The nanobody covered the strands and adjoining loops on one side of its target, a MoaD/ThiS family protein from the Terrabacteria group, and reached along the C-terminal tail. Every structure here, and every effect on binding, was computed rather than measured.

Target sequence: MAVTVYVASVIQRAVGDQKQLEAEGSTIAELIDDLESRYPGFRAQVSDESGALHRFVNVYLNDEDVRYLQGTGTALSEGDSVSFLPALAGGR

Starting nanobody: EVQLQASGGGLVQAGGSLRLSCAASRSLSEFYLSGWYRQAPGKQRELVASIILRNNTDYPDSVKGRFAISRDNAENTVYLQMNSLKPEDTAVYYCNTINWDDEQFWGQGTQVTVSS

A model of the two together, with the target as the first chain:
């Protein structure tokens, strides 16, 4: 599935300072694998040692936080948008 | 250059409602996070509502169930619906947004005064 990926903050450094890029995958996990294959080090920015999403990174499929879906196993459709955001972002 | 214009404040009786608007000079798609803060005299500015992307909202316990943040991408405007207002909600309210480069932008304040 071809999807548009948006990244904010320090996560941009892991993908060549891009805010928006195209990637492929049938699930969030496969999407992360695709990005890692092209940008070594991306997985370490978004996943912990267990392979789960890092607690300081939130991932949204379109407008839904994947933690309330199937996590990294959440299925993707052609043309979806996936956003990687810092979990503590905000004007505090 | 991002400009935010906050409006909708005023004087209201306790138990009443107000709707604040924060109009952005740029498309809201440039921002992943928007929020409303308030500051009463002699107090620190505090977050009262946040929204990530279109519909991921969060609120502190002091306003949860009474305040609702929303955004309208067609109008480039973020809203704060405030219901069941209390005198302790009296403050200057500020909106802010954060873009994909994590730059923050602030609106001018709008005064909300709740009389008992």
């Amino acid at each position: 599935m071809a999807v548009t990926v948006y990244v904010a903050s320090v996560i941009q450094r892991a993908v060549g300072d891009q805010k928006q890029l195209e990637a492929e995958g049938s699930t969030i996990a496969e999407l992360i694998d695709d990005l890692e294959s092209r940008y070594p080090g991306f997985r370490a920015q978004v996943s912990d040692e267990s392979g789960a999403l890092h607690r300081f990174v939130n991932v949204y499929l379109n407008d839904e936080d994947v933690r309330y879906l199937q996590g990294t196993g959440t299925a993707l459709s052609e043309g979806d948008s996936v956003s990687f955001l810092p979990a503590l972002a905000g004007g505090r | 250059e991002v400009q935010l214009q906050a409006s909708g404040g005023g004087l209201v009786q306790a138990g009443g409602s107000l709707r604040l608007s924060c109009a952005a000079s740029r498309s809201l798609s440039e921002f992943y996070l928007s929020g409303w803060y308030r500051q009463a005299p002699g107090k620190q500015r505090e977050l009262v509502a946040s929204i990530i992307l279109r519909n991921n909202t969060d609120y502190p316990d002091s306003v949860k169930g009474r305040f609702a943040i929303s955004r309208d991408n067609a109008e480039n405007t973020v809203y704060l619906q405030m219901n069941s207002l209390k005198p302790e909600d009296t403050a200057v309210y500020y909106c802010n947004t954060i873009n994909w480069d994590d730059e923050q932008f602030w609106g001018q304040g709008t005064q909300v005064t709740v009389s008992s």

Numbering runs sequentially along each chain, with no antibody scheme. The binder's CDR2 lay against the target's Tyr60, Asp63 and Leu85, while CDR3 met the stretch from Tyr6 to Ser9, along with Gln12 and Lys19. CDR1 and the binder's framework residue Tyr37 contacted the tail. Each mutant was made from the best design so far, the incumbent, and compared with it.

## Mutant 1: R54N

R54N was likely a setback for predicted binding. In CDR2, Arg54 had rested against the target's Asp63 and formed a salt bridge with it. The asparagine mutant could not be placed reliably on the target, but a short, neutral amide was plausibly a poorer partner for that carboxylate.

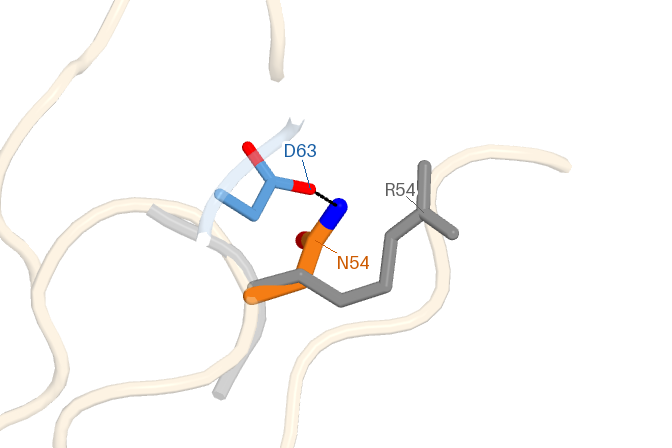
R54N beside the target's Asp63, with the old side chain in gray, the new one in orange and the target in blue. These views use one predicted model apiece and draw its polar contacts as dashes; the text counts only contacts that most of the models share.

## Mutant 2: L53S

Put simply, L53S made the modelled binder stick less tightly. Leu53, also in CDR2, had nestled against the target's Tyr60 and Leu85. No dependable complex emerged with serine, which was probably too small and polar to cover those hydrophobic side chains.

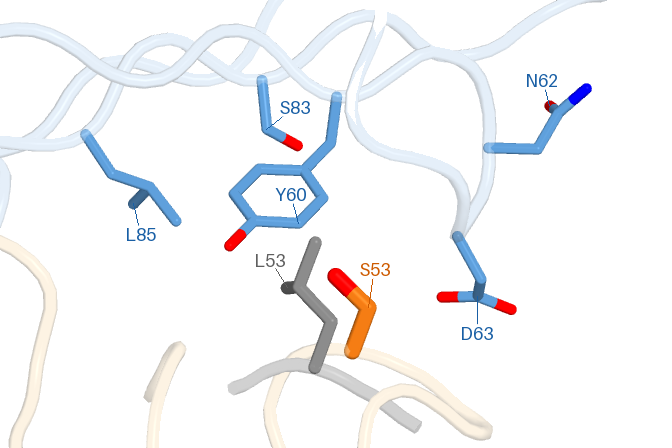
L53S with the target's Tyr60, Asp63 and Leu85.

## Mutant 3: I52V

The I52V mutant was predicted to bind about as well as the incumbent, and was not kept. Valine, a carbon smaller, preserved this CDR2 position's contact with the target's Tyr60. Elsewhere, the binder's Arg54 let go of Asp63 and its Trp100 lost contact with Ala8, at no evident cost.

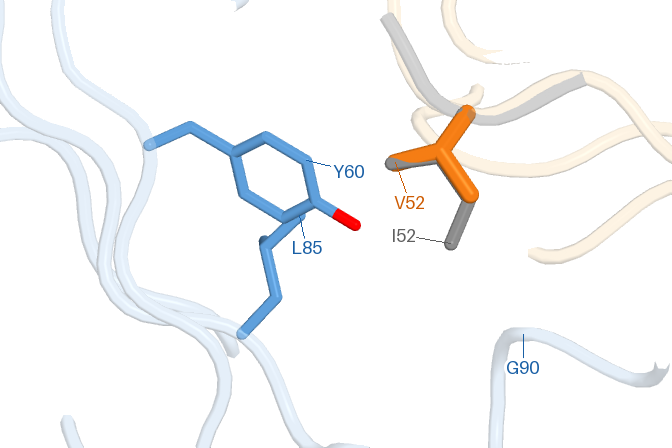
I52V with the target's Tyr60, Leu85 and Gly90.

## Mutant 4: W100N

With W100N, the binder underperformed the incumbent in the calculations. Trp100 in CDR3 had spread over the target's Tyr6, Val7, Ala8 and Leu85, with its backbone hydrogen-bonded to Gln12. The mutant's binding mode was uncertain, but asparagine presumably offered too little nonpolar surface to replace an indole.

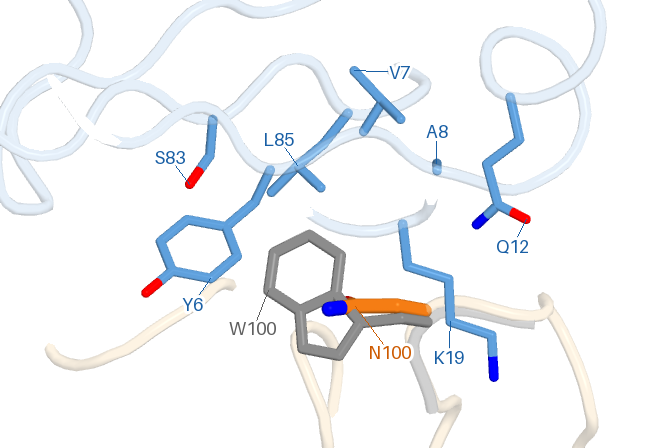
W100N with the target's Tyr6, Val7, Ala8, Gln12 and Leu85.

## Mutant 5: D102Y

The D102Y mutant was expected to bind more weakly than the incumbent. Asp102 in CDR3 had sat against the target's Ser9 and hydrogen-bonded to it. Tyrosine gave no trustworthy arrangement to inspect, though a bulky ring may have been unable to reproduce that close polar pairing.

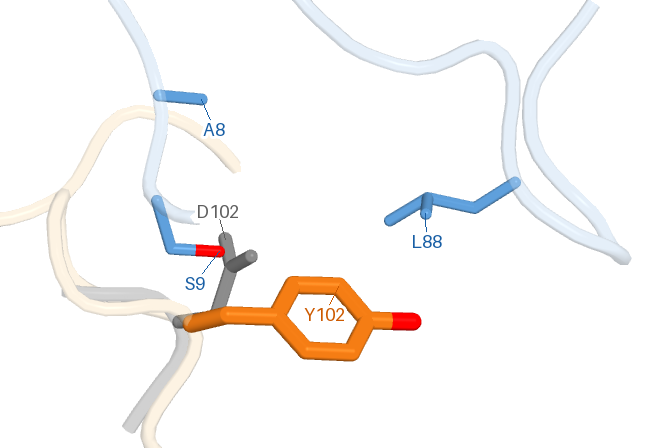
D102Y with the target's Ala8, Ser9 and Leu88.

## Mutant 6: N55R and W100Y

Together, N55R and W100Y were likely a large improvement in predicted binding, and this mutant became the incumbent. In CDR2, Asn55 had only grazed the target's Asp63, whereas the longer, positively charged Arg55 lay against it and formed a salt bridge.

In CDR3, Tyr100 kept tryptophan's contacts with the target's Tyr6, Ala8, Leu85 and Gln12, gave up Val7, and added a hydrogen bond between its backbone and that of Ser9. The binder's Asn56 also came away from Tyr60. Both edits made chemical sense, but neither was tried alone, so the credit could not be divided.

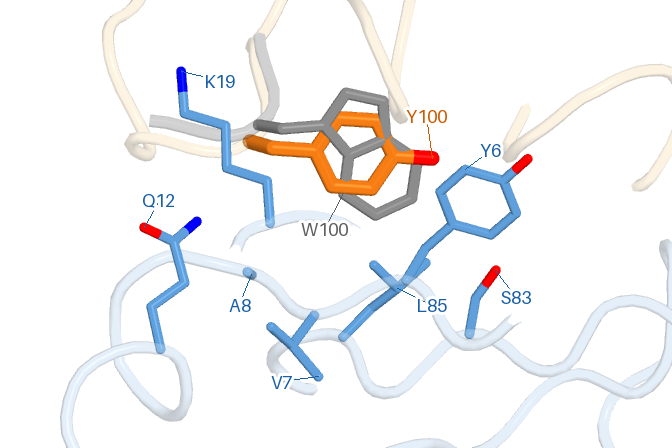
W100Y with the target's Tyr6, Ala8, Gln12 and Leu85.

## Mutant 7: Y100H

Y100H made the binder stick far less tightly in the model. Tyr100 had covered the target's Tyr6, Ala8 and Leu85, and with histidine the complex was poorly defined. An aromatic ring alone was apparently not enough, perhaps because imidazole is too small and polar for this patch.

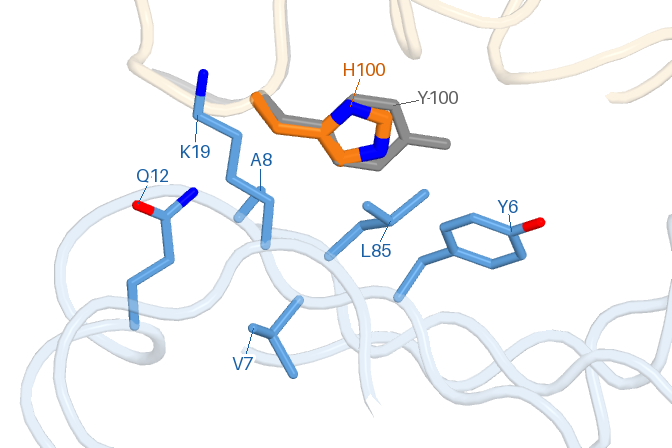
Y100H with the target's Tyr6, Ala8, Gln12 and Leu85.

## Mutant 8: D102I

The D102I mutant was predicted to bind less tightly than the incumbent. Isoleucine touched the target's Ser9 and Pro86 but lacked aspartate's hydrogen bond to Ser9. Taken with D102Y, this suggested that a compact hydrogen-bond acceptor was worth more here than added packing.

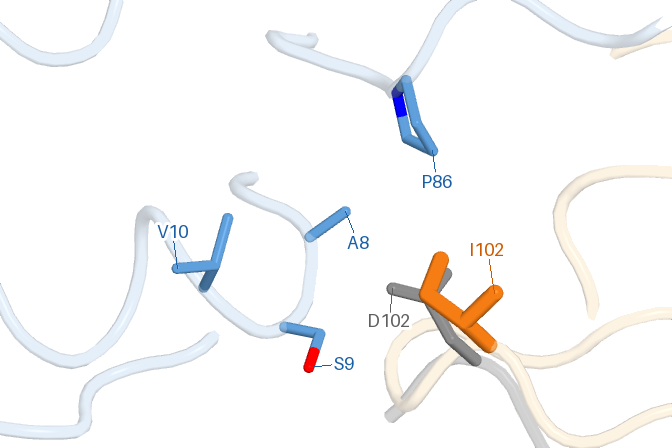
D102I with the target's Ala8, Ser9, Val10 and Pro86.

## Mutant 9: L53V

With L53V, computed binding fell far short of the incumbent's. Leu53 by then contacted the target's Asp63 as well as Tyr60 and Leu85, while the valine mutant found no convincing fit. Valine is still hydrophobic, so its shorter reach or its branching near the backbone was the likelier problem.

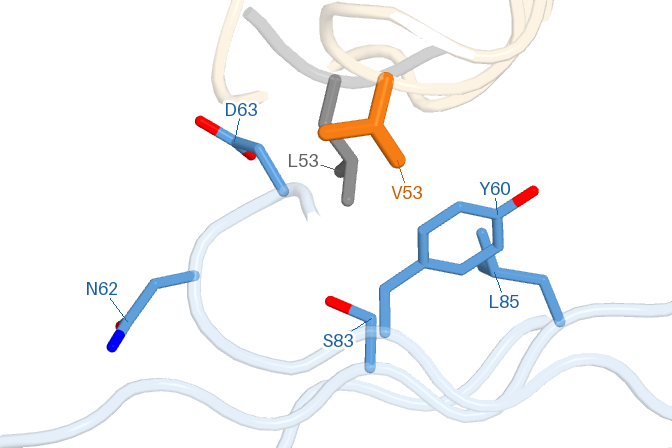
L53V with the target's Tyr60, Asp63 and Leu85.

## Mutant 10: L53W

The L53W mutant was expected to bind far more weakly than the incumbent. Its placement was too uncertain to show what replaced leucine's contacts, but the indole may have crowded the target's Tyr60 and Leu85. With smaller and larger residues both faring worse, the site appeared to select for shape.

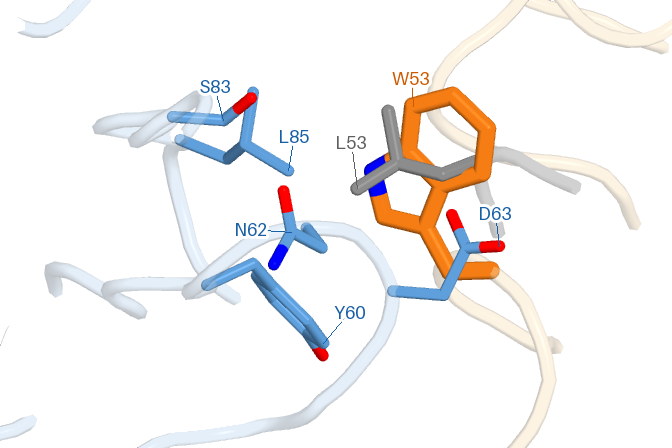
L53W with the target's Tyr60, Asn62, Asp63, Ser83 and Leu85.

## Mutant 11: R54K

R54K was likely a wash for predicted binding, and arginine stayed. In this incumbent, Arg54 held the target's Asp63 through a backbone hydrogen bond, which lysine reproduced while also preserving the positive charge.

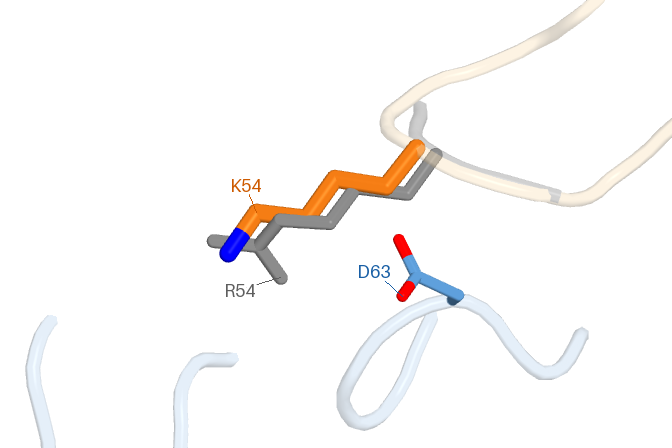
R54K beside the target's Asp63.

## Mutant 12: L33Y

In short, L33Y made the modelled binder stick more tightly, and the edit was carried forward. Both leucine and tyrosine at this CDR1 position leaned on Leu88 in the target's tail. The broader ring may have covered it better, but the contacts alone did not explain the gain.

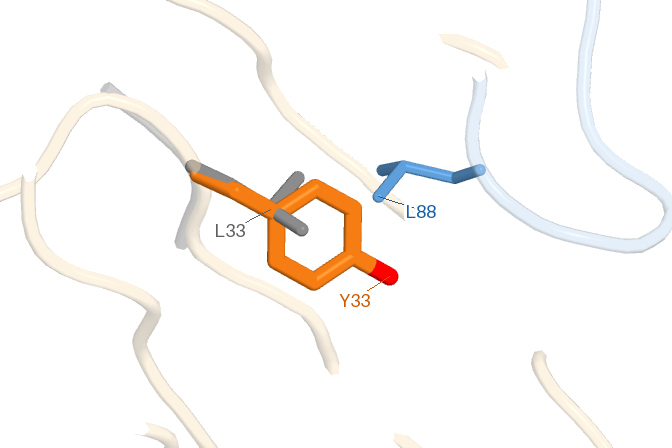
L33Y beside the target's Leu88.

## Mutant 13: Q104R

The Q104R mutant was predicted to bind more tightly than the incumbent, and replaced it. Gln104 in CDR3 had made no consistent contact, whereas arginine hydrogen-bonded to the backbone of the target's last residue, Arg92. The binder's Tyr37 also gained packing against Arg92, so the longer donor may have helped settle the tail against the framework.

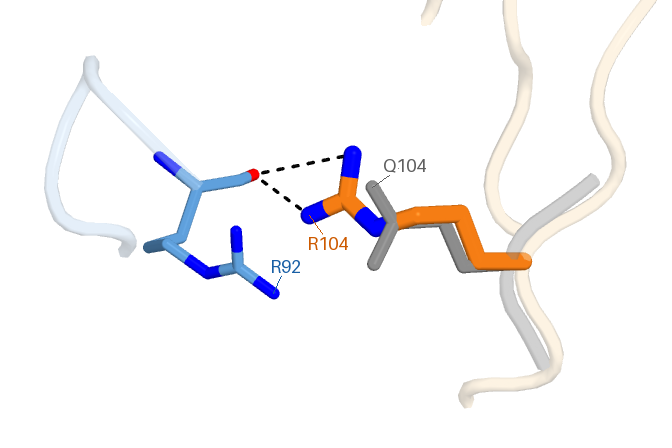
Q104R beside the target's Arg92.

## Mutant 14: Y33H

With Y33H, the binder underperformed the incumbent in the predictions. Histidine still met the target's Leu88, so the contacts gave no clear cause. Its smaller, more polar ring was probably a poorer match for an aliphatic side chain.

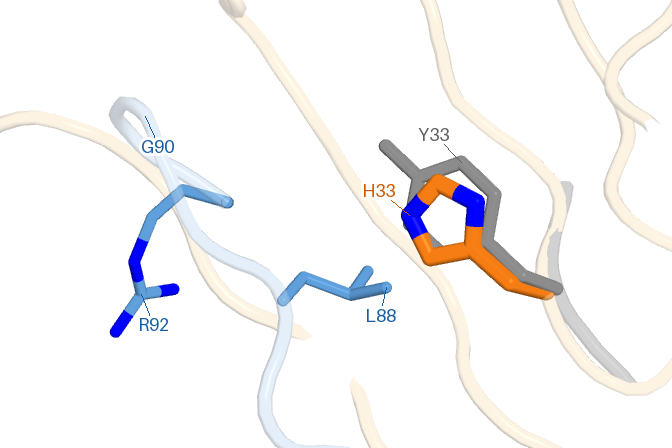
Y33H with the target's Leu88, Gly90 and Arg92.

## Mutant 15: Y100L

The Y100L mutant was expected to bind more weakly than the incumbent. Leucine retained the backbone hydrogen bonds to the target's Ser9 and Gln12, but left Ala8 and Leu85 for Lys19. In CDR2, Arg54 lost its backbone hydrogen bond to the target's Asp63, and Arg55 switched its salt bridge from Asp63 to Glu64. Tyrosine's ring thus seemed to matter both for local packing and for seating the whole binder.

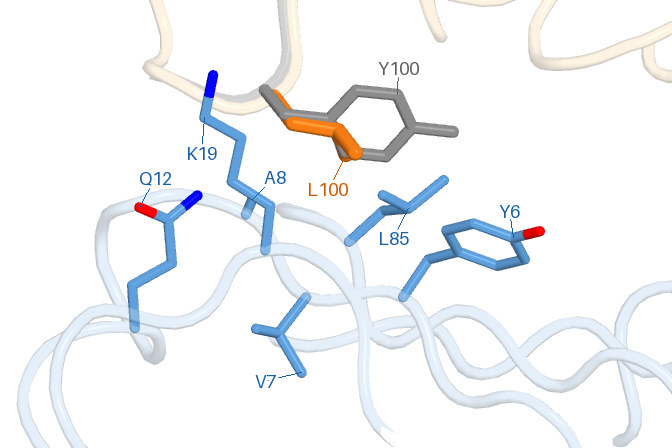
Y100L with the target's Ala8, Gln12, Lys19 and Leu85.

## Mutant 16: N56H

N56H was likely a step back in predicted binding. Asn56 in CDR2 had hydrogen-bonded to the backbone of the target's Asp63, and histidine traded that for contact with Tyr60. The binder's Arg55 also lost its salt bridge to Asp63, and its Tyr37 lost hold of Arg92. The new packing apparently did not repay those losses.

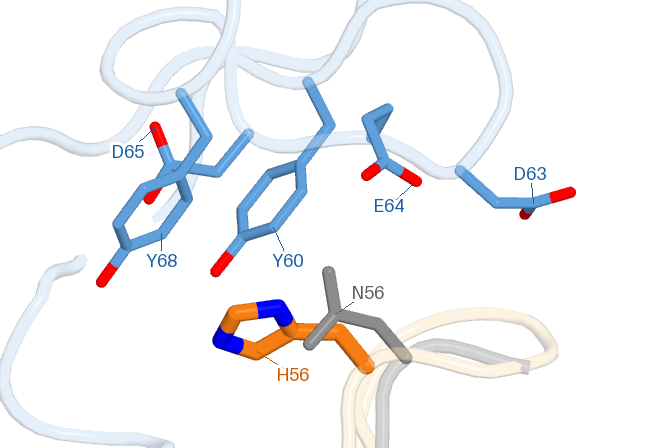
N56H with the target's Tyr60, Asp63, Glu64 and Asp65.

## Mutant 17: R54K

R54K, made in the newer incumbent, left the modelled binder sticking about as before, and was not kept. This time Arg54 had also packed against the target's Asp63 and formed a salt bridge with it, while lysine kept only the backbone hydrogen bond. The binder's Tyr37 lost its hydrogen bond to Arg92 too. Since asparagine had fared worse earlier, a long, positive side chain may have mattered more than that particular bridge.

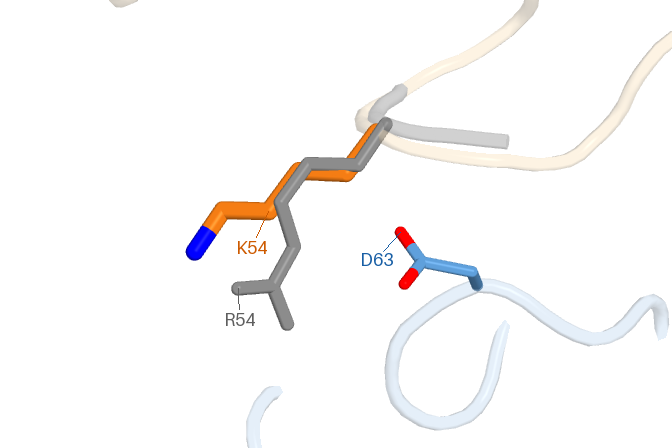
R54K with the target's Asp63.

## Mutant 18: Y33L and N99D

With Y33L and N99D together, computed binding fell below the incumbent's. The restored Leu33 only brushed the target's Leu88, and in CDR3 neither Asn99 nor Asp99 made a lasting contact. The binder's Tyr37 parted from Arg92, although its Tyr100 regained Tyr6. Reversing L33Y plausibly contributed, but an effect of the added negative charge could not be excluded.

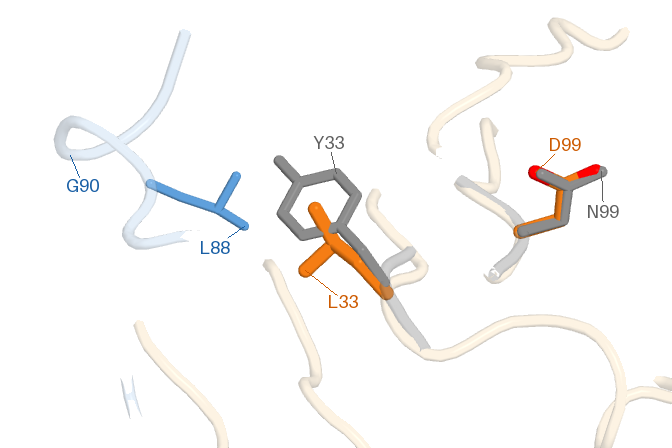
Y33L and N99D with the target's Leu88 and Gly90.

## Mutant 19: Y100E

The Y100E mutant was expected to bind far more weakly than the incumbent. Tyr100 had lain on the target's Ala8 and Leu85, and glutamate yielded no reliable complex. The likely difficulty was losing the ring while bringing a charge onto a nonpolar patch.

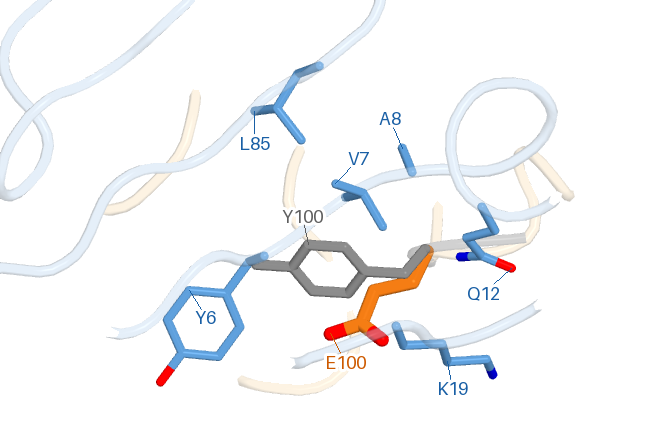
Y100E with the target's Ala8, Gln12, Lys19 and Leu85.

## The final design

The best design was mutant 13, carrying L33Y, N55R, W100Y and Q104R. It was predicted to bind far better than the starting nanobody, with moderate confidence in its modelled interface.

Final nanobody: EVQLQASGGGLVQAGGSLRLSCAASRSLSEFYYSGWYRQAPGKQRELVASIILRRNTDYPDSVKGRFAISRDNAENTVYLQMNSLKPEDTAVYYCNTINYDDERFWGQGTQVTVSS

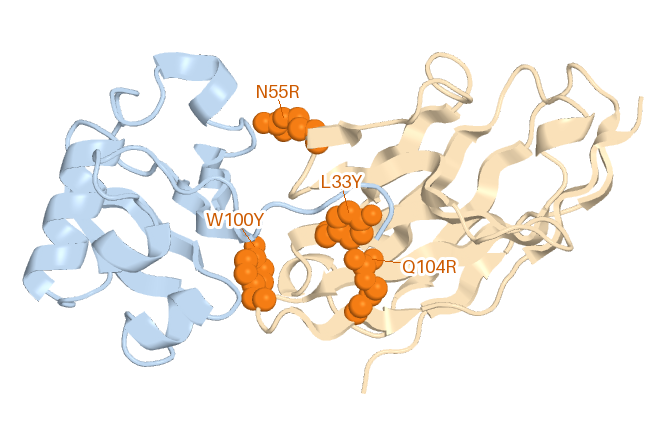
The whole final complex, with the target in pale blue, the binder in pale orange and the side chains that differ from the start as orange spheres.

## What this target wants from a binder

The predictions favored well-fitted hydrophobic side chains around the target's Leu85: leucine at binder position 53, which also met Tyr60, and a large aromatic at 100, tyrosine in the best design, which also met Ala8. Position 52 accepted isoleucine or valine. Around the target's Asp63, they favored arginine or lysine at 54 and asparagine at 56. Arg55 belonged to that cluster too, though its benefit was never separated from that of Tyr100.

Aspartate was preferred at 102, facing the target's Ser9, and the tail was best served by tyrosine at 33 and arginine at 104. The binder's Tyr32, Tyr37 and Asp101, the last paired with the target's Lys19, also lined the interface but were never varied.

The predictions argued most strongly against valine or tryptophan at 53 and histidine or glutamate at 100. They also disfavored serine at 53, asparagine or leucine at 100, asparagine at 54, histidine at 33 or 56, and bulky, uncharged residues at 102.